Reading a minibinder's interface with a DUF642 protein

A phenylalanine on one of the target's strands supplies the only aromatic ring at this site, amid small, greasy and charged residues that lie mostly in loops. The target is a DUF642 domain-containing protein from Aquabacterium sp., and the partner is a helical minibinder of 74 residues.

Target sequence: MKFRALLLAALLGSTAAQAATELVTNGSFETSSVASGSFASVSSLAGWTIAGKKSTVELRNDLVGAAESGAVFAELDSSKNTTISQRLNTVVGETYTLSFWYASRPGVLGNSLGLQWLVGSESGTVDTYSGTLAKQVINATADNIWVNFTTSFVATSTSTALSFAGLGKSDGLGTSLDNISVTQTSVPEPTSISMLLAGLVAMGLMSRRKPR

Starting binder: MEEIEKLLNEEFLEFLLKNPLAQNIFIRILPNFLTEEEMEKIVEKLLKEIKSEKYKNFIEFILKEFKKIKKGEQ

Computed backbone of the complex, before any changes:
Amino acid sequence: MKFRALLLAALLGSTAAQAATELVTNGSFETSSVASGSFASVSSLAGWTIAGKKSTVELRNDLVGAAESGAVFAELDSSKNTTISQRLNTVVGETYTLSFWYASRPGVLGNSLGLQWLVGSESGTVDTYSGTLAKQVINATADNIWVNFTTSFVATSTSTALSFAGLGKSDGLGTSLDNISVTQTSVPEPTSISMLLAGLVAMGLMSRRKPR
Amino acid sequence: MEEIEKLLNEEFLEFLLKNPLAQNIFIRILPNFLTEEEMEKIVEKLLKEIKSEKYKNFIEFILKEFKKIKKGEQ
């Protein structure tokens, strides 16, 4: 009795503990030292490959808004087609969740904003505007308003591409990016754990029904 | 030109640092009054006069943003 309860508790504990291994290196951009109220244009960024025409990434700290996570956040220059990318070590067939935060730059028209994301074979855009909104200031506040984007994907390779590129009008003003994360999706396993527990209970009940 | 040069003192720079909307409006309007060459001359002079690394960094930021906007106009 007590051994089987401990076994069940261990199984429940171990499945709960399997959440949240972070695959993204330097997703919060905090490995770069940028003083408060300052910016830096970097041609190398730990964990990331920078591509584009003479490409740099603009990192800011409490300059045109505050970061979502930590002190430093990034803006990608669409006029130089700036792209940051890295390869993630994934397991084929497993499900992952991409999460990142973006913010419309304060005082910027909708047509200057936009961010393309790509993970594996999935891609999309955020912070893109058309029609009336393209000609309006999207964030009329004095600070960043961070919005979380999440999506799930199934890995088709052991090396999964992750990339972000700036979109919008070629004026060099754009959407800010911070706190990028890819973790294996911890499906709450109540169904799988329930089936395991049901199987263990069924085996216990069958044992109790032994003929005397 | 001289009016903008006088405006870019440490007090105004601090105001812009603390007020991102004012900062963005100022930076976006500035190219309507200056050529890139004029702006570069102003920044060169200010970098010689200003001692604070914070304000020097911010002036360089303003010049970078100015150039982005001028490039986009072409």

Structures and changes in binding here all come from computation, with nothing measured at the bench. Each mutant is built on the best design so far, the working design, and compared with it. At the outset that is the starting binder, which the prediction cannot place reliably on the target.

L17→R, in the binder's second helix, gives a poorer predicted binder. A greasy side chain becomes long and positively charged, but neither version docks convincingly, so contacts cannot explain the drop.

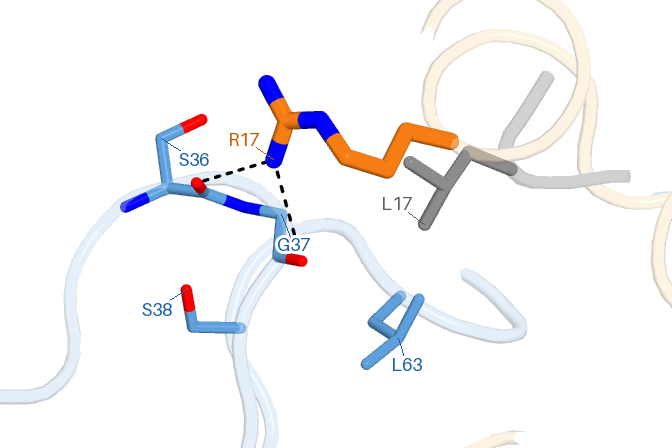
L17→R near target S36, G37, S38 and L63, with the old side chain in gray, the new one in orange and target residues in blue. The close-ups each come from a single predicted structure, whose polar contacts are dashed; some don't hold up in repeat predictions, and the text doesn't count them.

With E5→F, P20→A, P31→F and E60→K together, predicted binding is about the same. The third helix loses both its prolines, the first gains an aromatic ring and the fifth has a charge reversed, yet the binder's placement stays uncertain. None is kept.

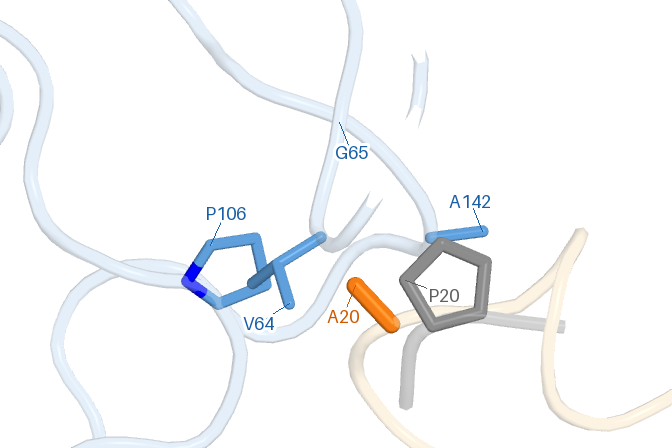
P20→A beside target V64, G65, P106 and A142.

K71→A also leaves predicted binding essentially unchanged. Trimming this lysine from the end of the fifth helix removes a positive charge without settling the binder on the target.

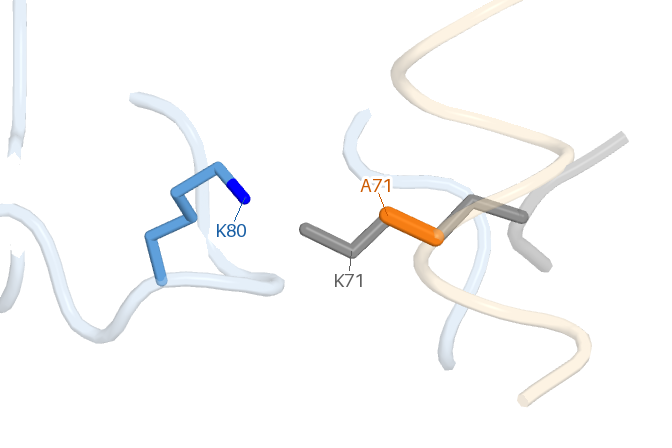
K71→A with target K80.

The mutant combining L17→F, N57→R, E60→Q and I69→R is a poorer predicted binder. It enlarges the hydrophobic residue at 17 and makes the fifth helix more positive. There is no dependable interface to inspect, and no single substitution can be blamed.

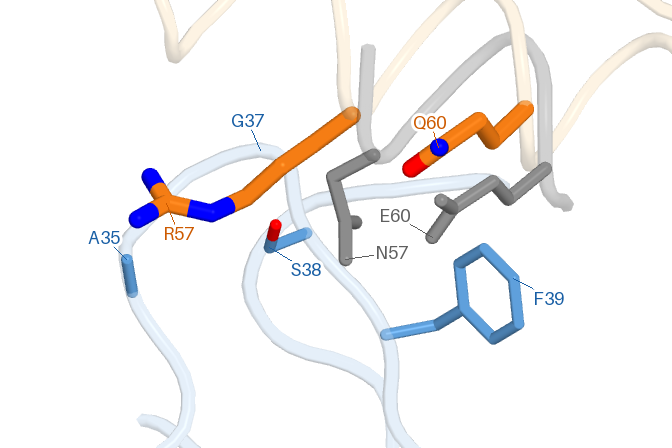
N57→R and E60→Q near target A35, G37, S38 and F39.

L17→F, R28→H, F61→R and E65→D likewise make a poorer predicted binder. The most drastic change in chemistry swaps a ring in the fifth helix for a charge, but the docking is still too vague to reveal a cause.

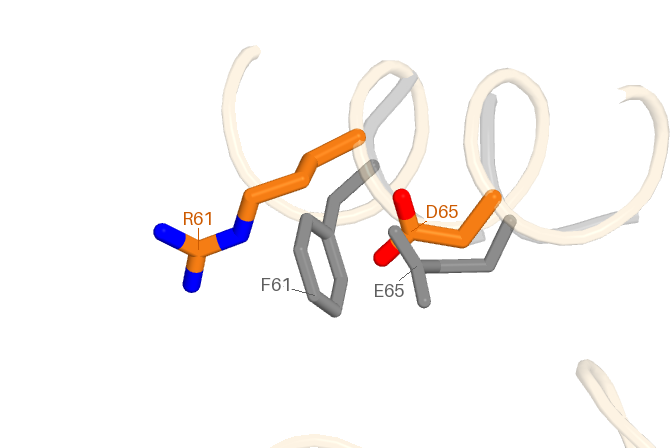
F61→R and E65→D, with the old binder laid onto the new pose and no target residue near enough to draw.

Next come L17→Q, E60→M, F61→D and K68→N, and the result is a poorer predicted binder. Two hydrophobic side chains turn polar and two charged ones turn neutral, again with no trustworthy contacts.

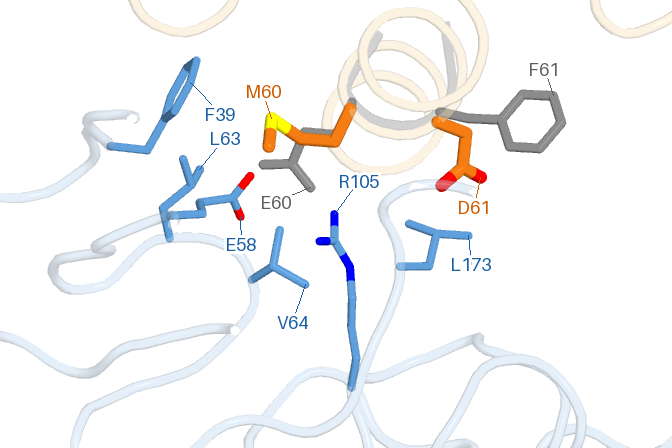
F61→D and E60→M, with the old binder laid onto the new pose, near target F39, E58, L63, V64, R105 and L173.

F61→A on its own yields a poorer predicted binder. The placement remains unresolved, but this time the loss belongs to one position. Alanine suits a helix well, so the missing ring is the likely cause, whether it serves the binder's fold or its interface.

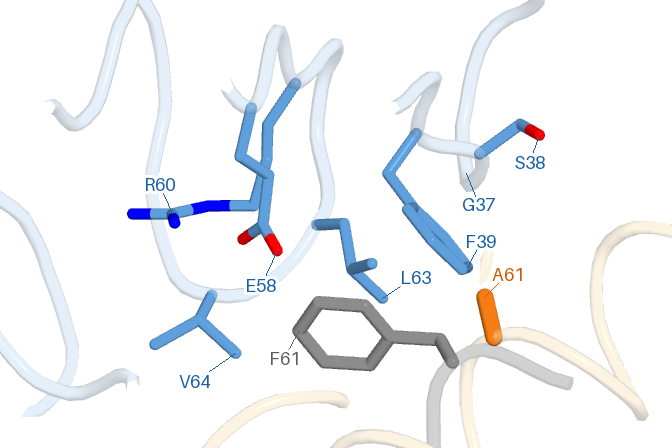
F61→A among target G37, S38, F39, E58, R60, L63 and V64.

Combining L21→K, F61→P, K68→Q and G72→Q produces a poorer predicted binder. Proline both removes the ring and tends to disrupt a helix, though with several changes and no clear docking that explanation is a guess. The starting binder is still the working design.

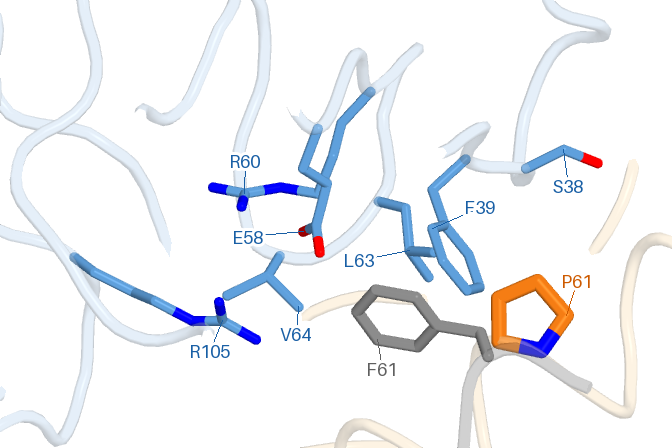
F61→P near target S38, F39, E58, R60, L63, V64 and R105.

L17→R, P20→G, P31→V and G72→Y together make a far better predicted binder, and a well-defined complex appears. The binder's R17 rests against target G37 and L63, hydrogen bonds to the backbone of D62 and makes a main-chain hydrogen bond with V64. G20, at the start of the third helix, forms a main-chain hydrogen bond with target A142. Y72, at the end of the fifth helix, lies against target S79, S170 and D171, while V31 has no lasting contact with the target.

Glycine offers a backbone NH that proline lacks, and tyrosine offers a broad surface where there was no side chain. Both are plausible contributors, but the credit belongs to the group, especially as L17→R alone was unfavorable. All four substitutions enter the working design.

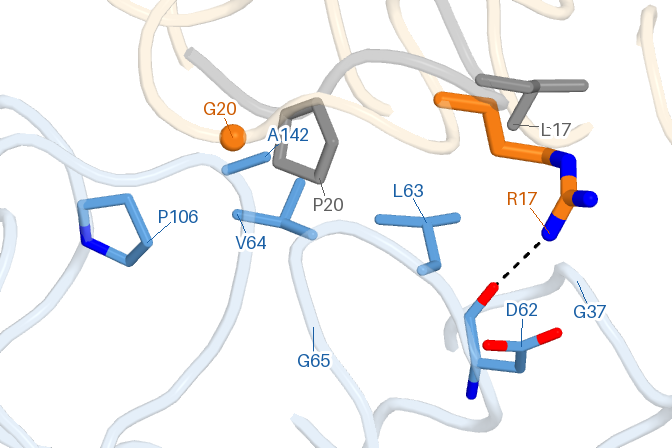
L17→R and P20→G with target G37, D62, L63, V64, G65, P106 and A142.

Q23→A, in the third helix, is a better predicted binder and is carried forward. The glutamine leaned on target V64, whereas the alanine only grazes it. Less contact is evidently no handicap here: perhaps a small, helix-favoring residue fits beside that greasy valine more comfortably than a long polar one.

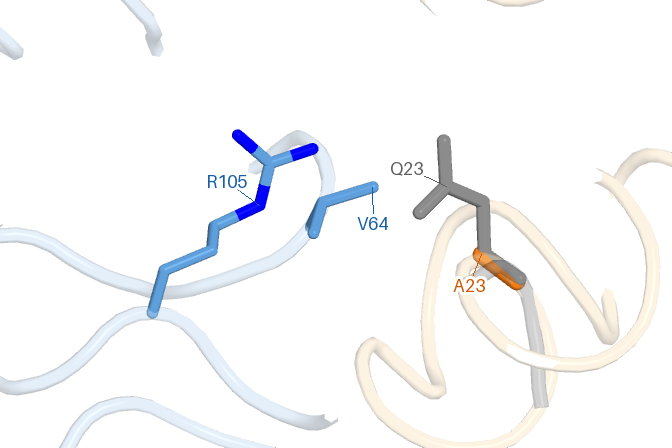
Q23→A beside target V64 and R105.

Reverting with R17→L makes no real difference to predicted binding. Leucine gives up the salt bridge and hydrogen bond that arginine makes with target D62 in the working design, but retains the packing against G37 and L63 and the main-chain bond with V64. The charge therefore looks dispensable, which suggests the earlier leap owed more to the other substitutions. R17 stays.

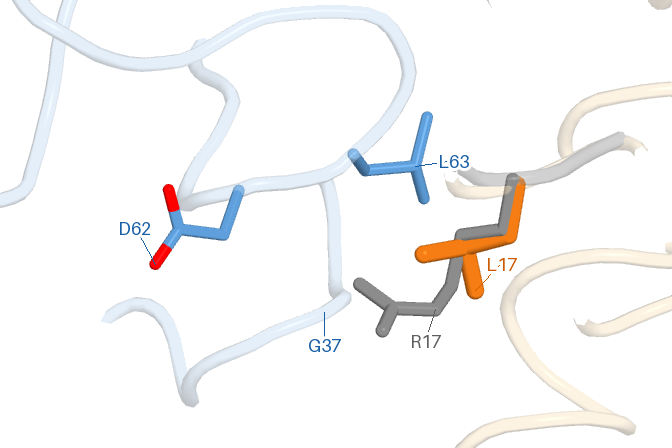
R17→L with target G37, D62 and L63.

A23→G makes a far poorer predicted binder. The light touch on target V64 disappears, but that seems too little to account for so large a fall. Glycine also loosens helices, and it may unsettle the stretch that presents the binder's G20 and L21 to the target. Of the three residues tried at 23, alanine is favored.

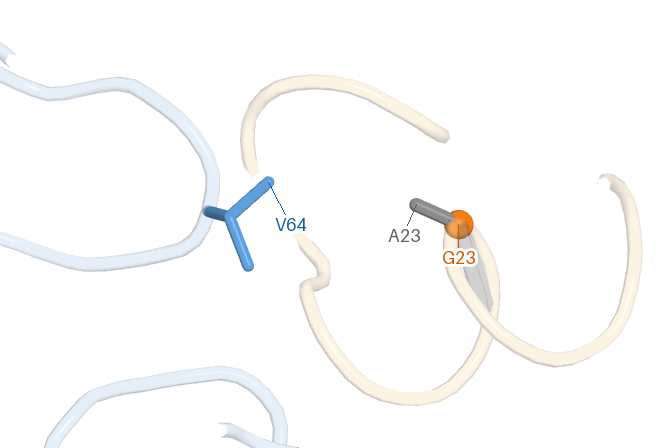
A23→G next to target V64.

The mutant carrying K18→R, L21→M, E60→D and F61→S is a far poorer predicted binder, and it loses its defined position on the target. In the working design, the binder's K18 only brushes target A142, and its E60 only brushes F39. L21 does more, sitting against target A140 and sharing a main-chain hydrogen bond with T141. F61 nestles among target F39, R60, L63 and V64, a largely hydrophobic patch that a small polar serine could hardly cover. That makes F61→S the leading suspect, in line with F61→A, though the other changes may contribute.

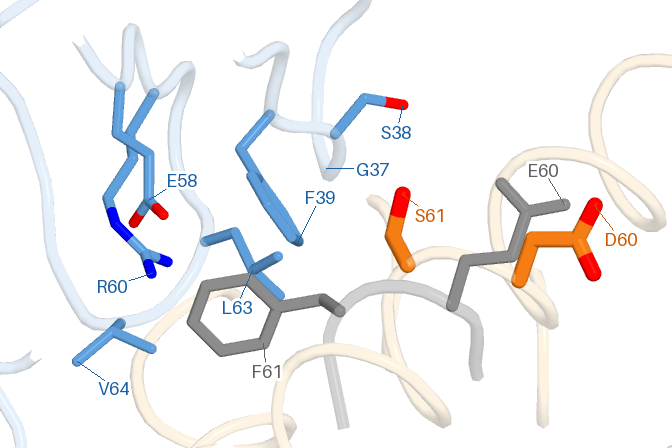
F61→S and E60→D near target G37, S38, F39, E58, R60, L63 and V64.

From N57→V, in the fifth helix, comes a far poorer predicted binder. Both side chains sit against target S38 and F39, but only asparagine can hydrogen bond to the backbone of F39. Other contacts shift too: the binder's R17 and K54 come away from target G37, and L21 loses its bond with T141. New packing and a hydrogen bond between the binder's K68 and target G172 do not make up for it. The asparagine probably helps fix the binder's alignment along the strand, and valine's poor fit to helices may add to the cost.

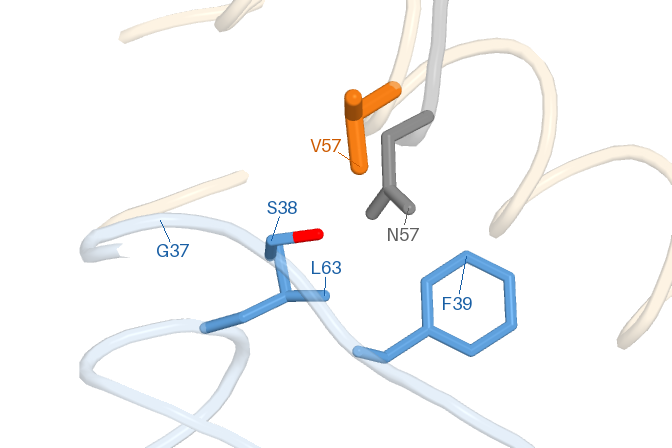
N57→V with target G37, S38, F39 and L63.

E65→S, further along the same helix, is neither a better nor a poorer predicted binder. The glutamate forms a salt bridge with target R105 but sits near the like charge of target E58. Serine avoids that repulsion and hydrogen bonds to R105 instead, while the binder's E60 gains packing on target F39, and its F61 on E58 and R105. Gains and losses appear to cancel, and E65 is retained.

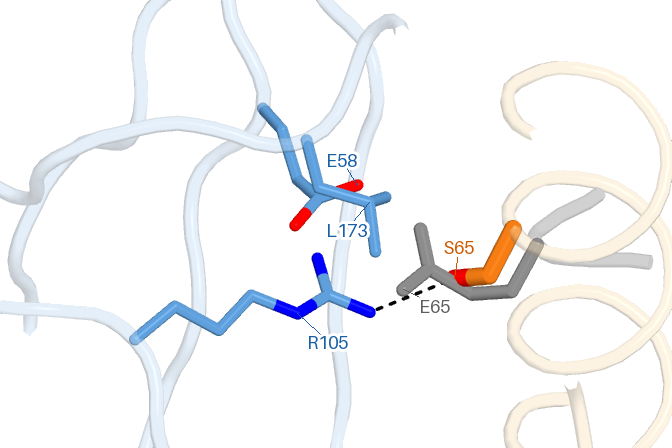
E65→S with target E58, R105 and L173.

The best design overall carries L17→R, P20→G, Q23→A, P31→V and G72→Y. It is a far better predicted binder than the start, with a confidently modelled interface.

Final binder: MEEIEKLLNEEFLEFLRKNGLAANIFIRILVNFLTEEEMEKIVEKLLKEIKSEKYKNFIEFILKEFKKIKKYEQ

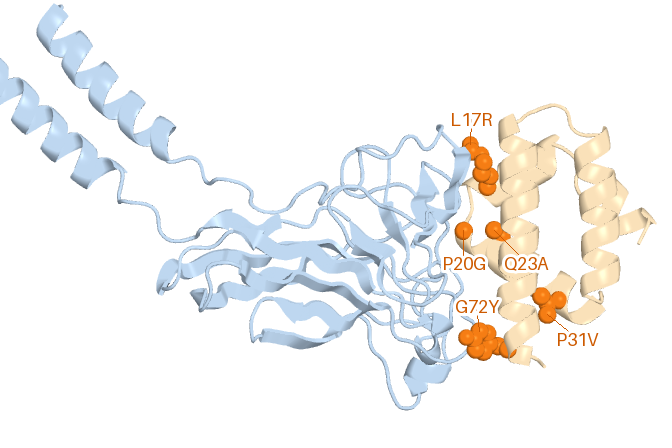
The whole final complex, with the target pale blue, the binder pale orange and side chains that differ from the start as orange spheres.

For this target, the predictions favor a binder with a large hydrophobic ring at 61, covering the patch around target F39, L63 and V64, and an asparagine at 57 to hydrogen bond with the backbone of F39. They favor alanine at 23, beside target V64. They also favor G20, V31 and Y72 as a set whose separate contributions are unknown, with G20 and L21 bonding to the target's backbone at A142 and T141, and Y72 reaching S79, S170 and D171.

Charge seems to matter less where it was tested in the docked complex, since 17 accepts arginine or leucine and 65 accepts glutamate or serine. The modelled salt bridges from the binder's R28, K64 and K68 to target D171, E58 and D77 were never tested alone. The predictions argue against glycine at 23, valine at 57, and trading the ring at 61 for something small or polar.